Q: The target is Congerin-1, from the conger eel: SGGLQVKNFDFTVGKFLTVGGFINNSPQRFSVNVGESMNSLSLHLDHRFNYGADQNTIVMNSTLKGDNGWETEQRSTNFTLSAGQYFEITLSYDINKFYIDILDGPNLEFPNRYSKEFLPFLSLAGDARLTLVKE
The starting nanobody, numbered sequentially along its chain, is: QVQLQESGGGLVQAGGSLRLSCKASGITVSNNLMTWYRQAPGKERELVALITSGGSTGTVDSVKGRFTISRDNVQNTVYLEMNNLKPEDTAVYYCNAVSDRTRPEYWGQGTQVTVSS

A: Every structure and binding effect described here is a computational prediction, not a measurement.

Q: Step 1 makes L50M, T52M, T57W and T59N in CDR2. L50 packs against target L4 and V6, T52 against V133, while T57 and T59 form backbone hydrogen bonds with target K7 and Q5. What happens?

A: The variant is predicted to bind worse, so the start remains the parent. M50 trades target V6 for L130, M52 adds F9 and N59 keeps its bond, but W57 loses the bond to K7. Weakened strand pairing may be responsible, though no edit is isolated.

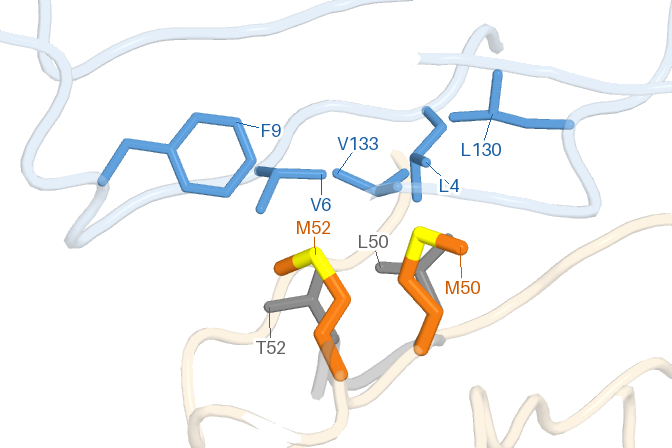
L50M and T52M near target L4, V6, F9 and V133, with old side chains gray, new ones orange and target residues blue. Here and below, any dashes link polar atoms that lie close in one sampled model; the text follows the consensus of the predictions, so the two can differ.

Q: Step 2 combines S56A with CDR3's R101K and R103K. S56 touches target F9 and hydrogen-bonds to N8's backbone, R101 rests against target Y86, and R103 has no lasting partner.

A: This design is predicted to bind more tightly and becomes the parent. A56 keeps only F9, while K101 adds a salt bridge to target E88. Framework D61 and K64 gain hydrogen bonds to target G3 and Q5, and binder V98 loosens from target T131. The new polar contacts plausibly outweigh the losses.

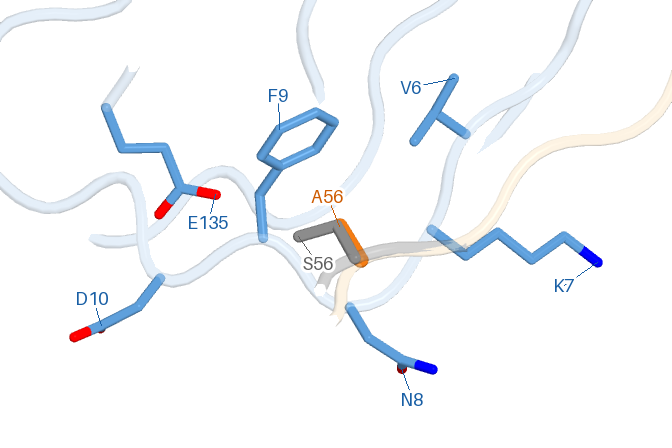
S56A beside target N8 and F9.

Q: Step 3 tries T57E, G58S, T59Y and V98Q. T57 and T59 pair with the target's backbone, G58 grazes target L4, Q5 and V6, and V98 brushes T131.

A: It is far inferior by the score and is dropped. No reliable pose emerges. Changing three consecutive residues may disrupt the paired strand.

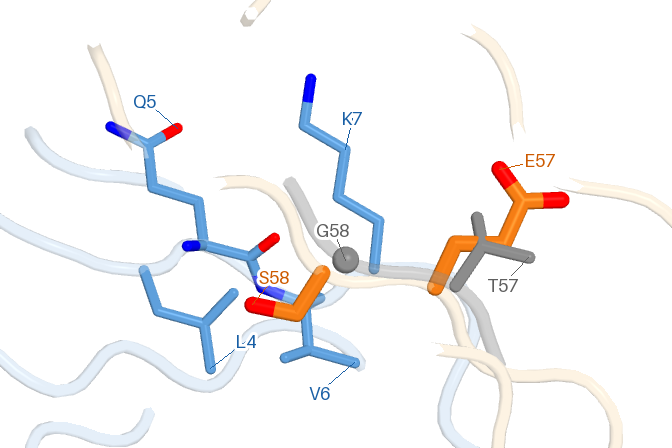
G58S and T57E overlaid on the parent's pose, by target L4 to K7.

Q: What about step 4, with T52K, G54F, V98I and K101H? T52 contacts target F9 and V133, G54 and V98 skim E135 and T131, and K101 engages Y86 and E88.

A: Predicted binding is much weaker, and the parent stays. The placement is uncertain, but a lysine against nonpolar residues and a forfeited salt bridge are both suspects.

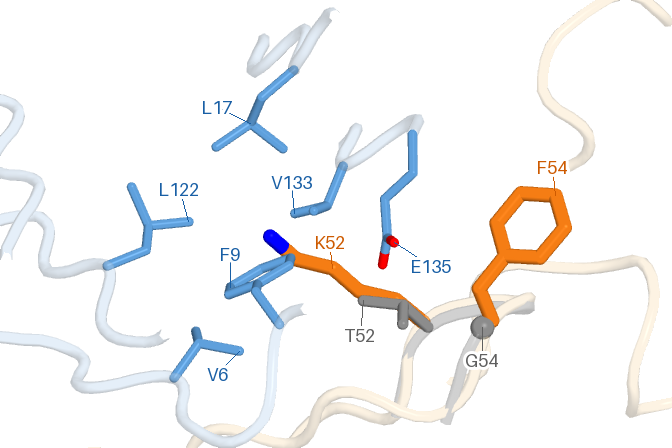
T52K and G54F overlaid on the parent's pose, near target F9, V133 and E135.

Q: Step 5 is L33F alone, in CDR1, where leucine lies against target T131 and L132.

A: The edit is predicted to bind far worse and is discarded. F33 keeps both contacts and adds target V133, so lost contacts cannot explain it. The rigid ring may fit this strand poorly.

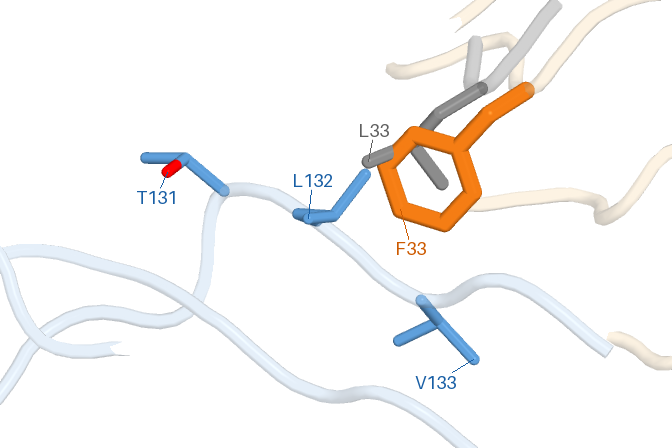
L33F against target T131, L132 and V133.

Q: Step 6 makes G58N, at the glycine lightly touching target L4, Q5 and V6.

A: The variant is predicted to bind much more weakly and is not kept. It has no dependable pose. Between two backbone-paired residues, there is probably little room for a side chain.

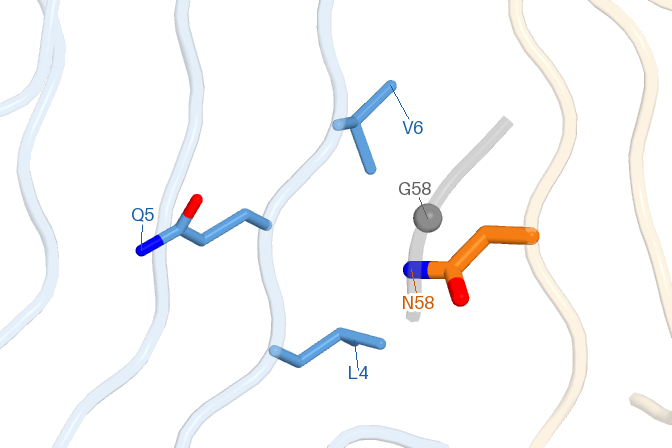
G58N next to target L4, Q5 and V6.

Q: Step 7 brings T28I in CDR1, S53T, D100V and K101N. Only K101 has steady contacts, with target Y86 and E88.

A: By the score this is superior, and all four edits carry forward. V100 packs against target K134, N101 grazes it, T53 brushes E135, and I28 stays free. Binder K103 takes over the E88 salt bridge, while L33 leaves target T131. CDR3 may sit better this way, but no single edit can be credited.

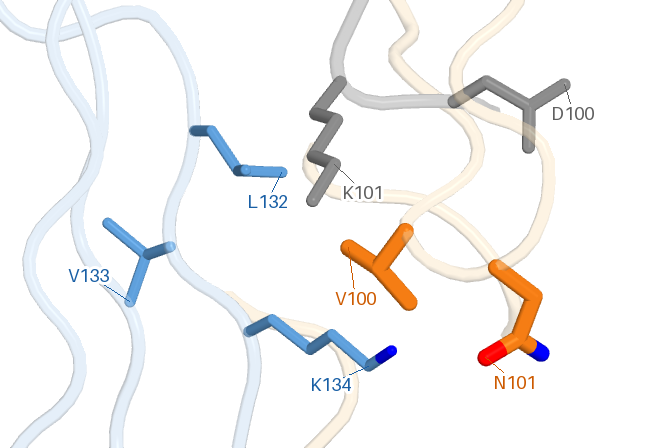
D100V and K101N near target L132, V133 and K134, with the old binder overlaid on the new pose.

Q: Step 8 is S99D, at a CDR3 serine with no stable target contact.

A: It is predicted to bind far more tightly and becomes the parent. D99 has no stable partner either, so contacts do not explain the gain. It might shape the loop or improve the charge balance.

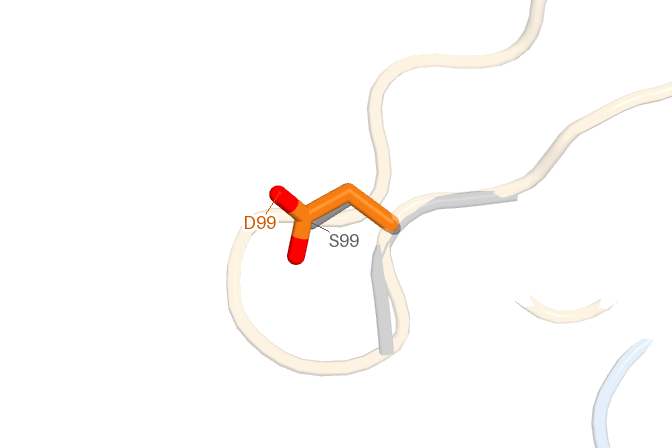
S99D, with no target residue near enough to draw.

Q: Step 9 joins L50D, G55P, G58Y and K103S. L50 contacts target V6, the glycines skim E135 and the L4 to V6 stretch, and K103 pairs with E88.

A: The combination is predicted to bind far worse and is set aside. No convincing pose forms. Burying an aspartate, filling position 58 or removing the salt bridge could each contribute.

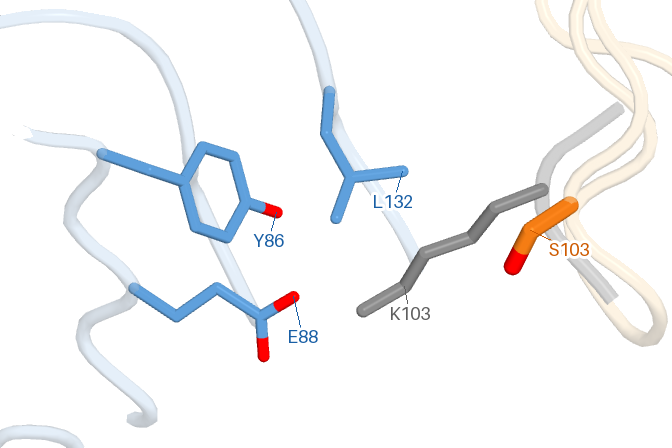
K103S overlaid on the parent's pose, near target Y86, E88 and L132.

Q: Step 10 tests T57L, where threonine has a backbone bond with target K7.

A: Predicted binding is about the same, so the parent stays. L57 retains the bond, suggesting that the backbone matters more here than the threonine side chain.

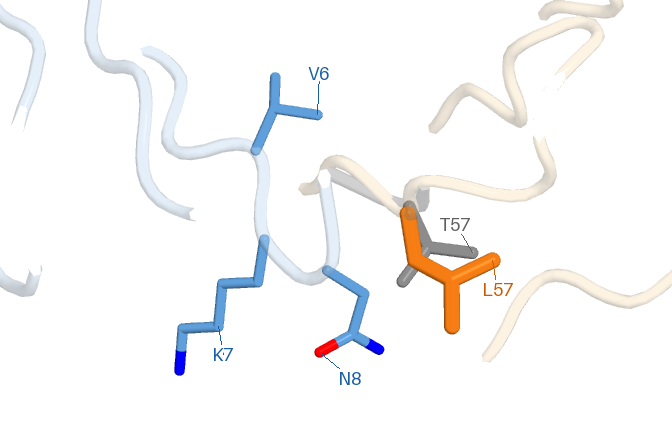
T57L alongside target V6, K7 and N8.

Q: Step 11 makes L33S. The leucine now touches only target L132.

A: The result is far inferior by the score, and leucine stays. S33 keeps L132 and adds packing and a backbone hydrogen bond at target V133. Framework Y37 and L47 gain contacts, but binder L50, T52 and D61 lose links to target V6, F9 and G3. The small side chain seems to let the binder shift unfavorably.

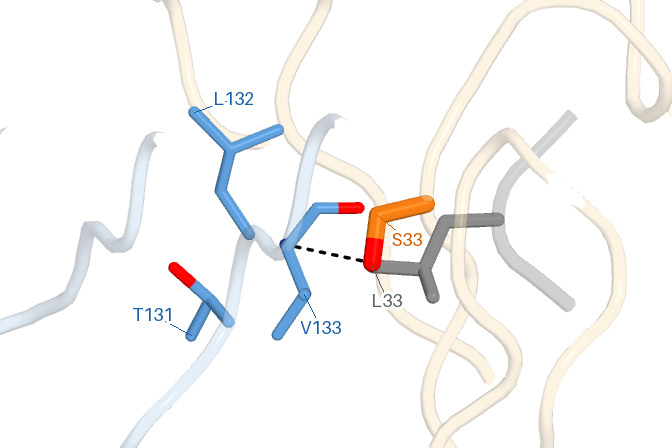
L33S by target T131, L132 and V133.

Q: Step 12 puts L33Y at that same contact with target L132.

A: It is predicted to bind much worse and is dropped. Y33 spans target T131 to V133, and binder L50 gains target L4. Both rings and serine fare badly, so leucine's size and shape probably matter more than added contacts.

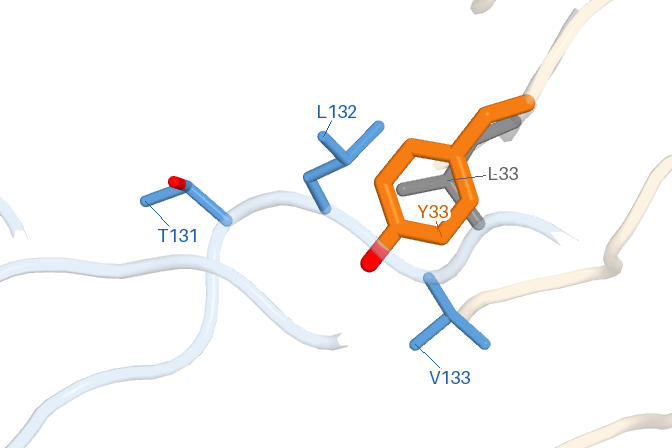
L33Y facing target T131, L132 and V133.

Q: Step 13 combines L50F, G54I and G55S. L50 sits against target V6, G54's backbone hydrogen-bonds to E135, and G55 brushes that residue.

A: Much weaker binding is predicted, leaving the parent in place. The pose is unresolved. The ring may crowd V6, or the CDR2 turn may need glycine at 54.

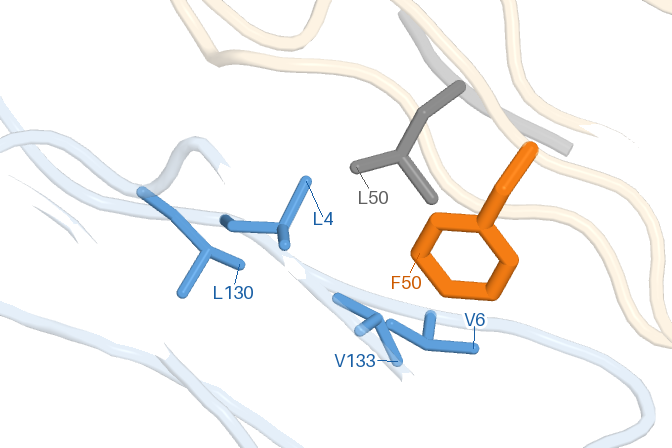
L50F near target L4, V6, L130 and V133.

Q: Step 14 makes L50M, T52I, T53E and T59I. L50 touches target V6, T52 meets F9 and V133 and hydrogen-bonds to E135, T53 grazes E135, and T59 pairs with Q5.

A: This variant is predicted to bind far worse and is discarded. I59 keeps its pairing, but M50 swaps target V6 for L4 and L130, and binder D61 releases target G3. I52 retains packing without the hydrogen bond, and E53 puts like charge near target E135. The cost may be shared.

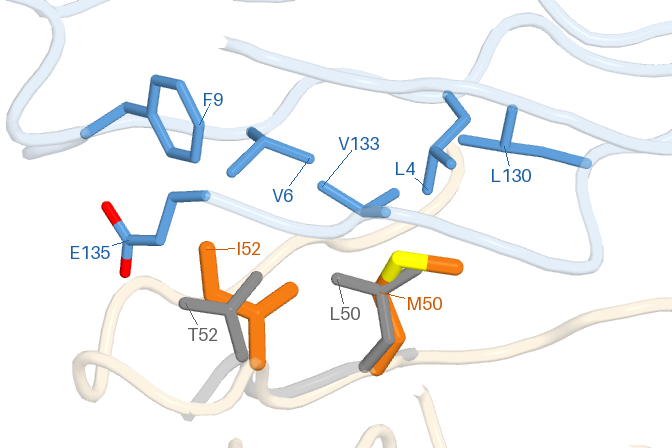
T52I and L50M near target V6, F9, V133 and E135.

Q: Step 15 tries L50N, T52D and G58V, whose old residues meet target V6, the F9, V133 and E135 patch, and L4 to V6, respectively.

A: The score rates it far inferior, so nothing carries forward. No trustworthy pose appears. Polar groups likely suit these nonpolar contacts poorly, and position 58 again loses its glycine.

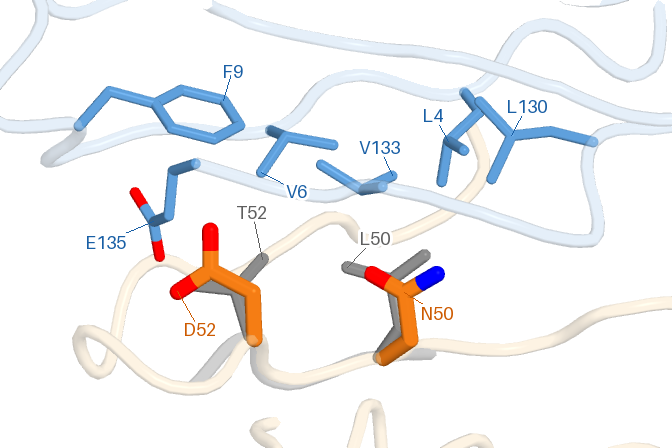
T52D and L50N overlaid on the parent's pose, near target V6, F9 and V133.

Q: Step 16 is G55P alone, at a glycine just reaching target E135.

A: Predicted binding is essentially unchanged, and the parent stands. P55 lightly touches target N8 and E135. The turn apparently accepts proline, so step 9's loss probably came from its other edits.

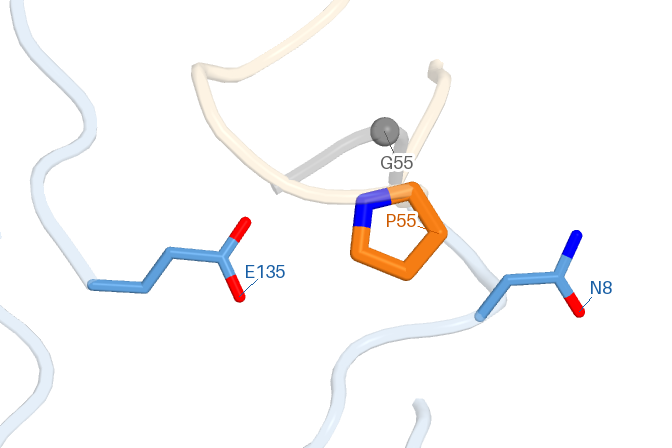
G55P beside target N8 and E135.

Q: Step 17 makes A56L, where alanine rests against target F9.

A: It is predicted to bind far more weakly, and alanine stays. L56 reaches target V6, F9 and E135, while binder L50, T52 and G54 lose their respective links to those residues. Despite gains elsewhere, the larger side chain seems to displace its neighbors.

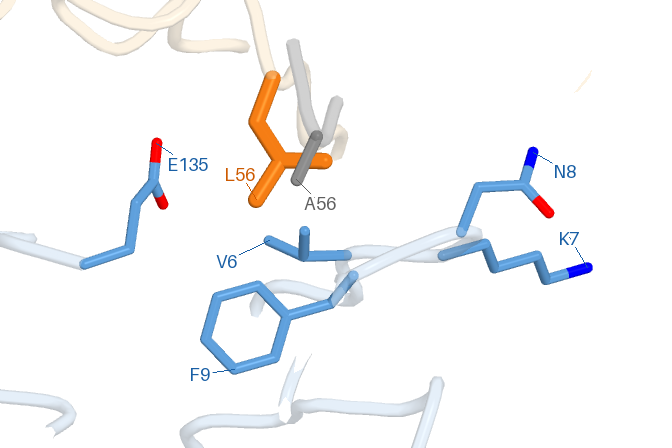
A56L among target V6, F9 and E135.

Q: Step 18 is K103Y, at the lysine forming a salt bridge with target E88.

A: The two are level by the score, so lysine is retained. Y103 hydrogen-bonds to E88 and packs against it and target L132, which plausibly offsets the lost charge pair.

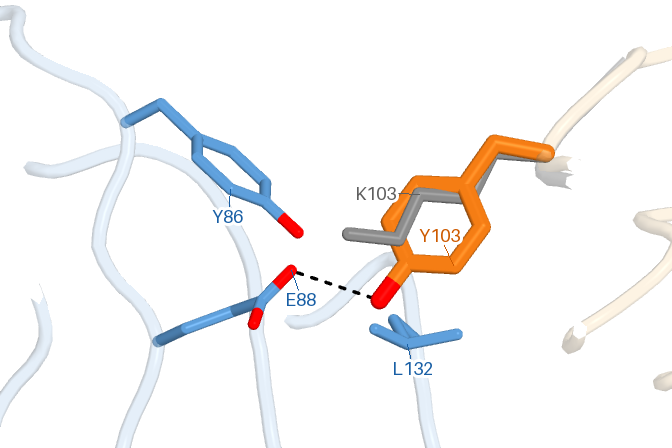
K103Y near target Y86, E88 and L132.

Q: Which design is best overall?

A: The step 8 design, carrying T28I, S53T, S56A, S99D, D100V, R101N and R103K, is predicted to bind far better than the start, with a confidently modelled interface.
Its sequence is: QVQLQESGGGLVQAGGSLRLSCKASGIIVSNNLMTWYRQAPGKERELVALITTGGATGTVDSVKGRFTISRDNVQNTVYLEMNNLKPEDTAVYYCNAVDVNTKPEYWGQGTQVTVSS

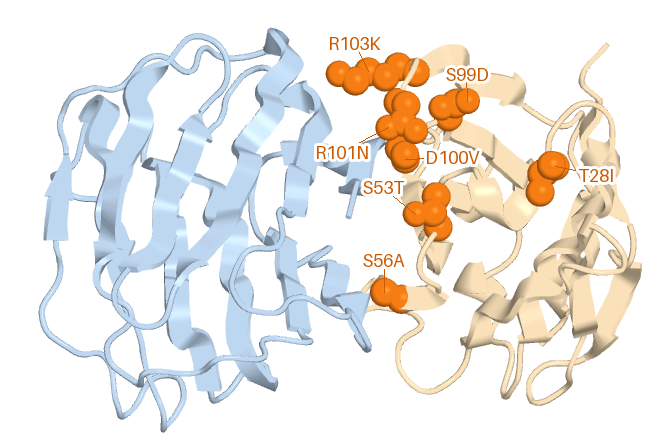
The final complex, with the target pale blue, the binder pale orange and side chains that differ from the start as orange spheres.

Q: What does this target want from a binder?

A: The predictions favor a CDR2 strand whose positions 57 and 59 pair with the backbone of target K7 and Q5, with glycine between them and framework D61 and K64 bonding to target G3 and Q5. They favor closely fitted packing: binder L33 on target L132, L50 on V6, a small residue at 56 on F9, and T52 on F9 and V133. Binder T52 and G54 also hydrogen-bond to target E135.

In CDR3, the favored design sets V100 and N101 against target K134 and offers target E88 a lysine at 103, where tyrosine does about as well. Aspartate at 99 brings a large predicted gain without steady contact.

The predictions argue against rings or serine at 33, leucine at 56 and replacing G58. Changes at 50, 52 and 54 also look risky, though these appear only in combinations.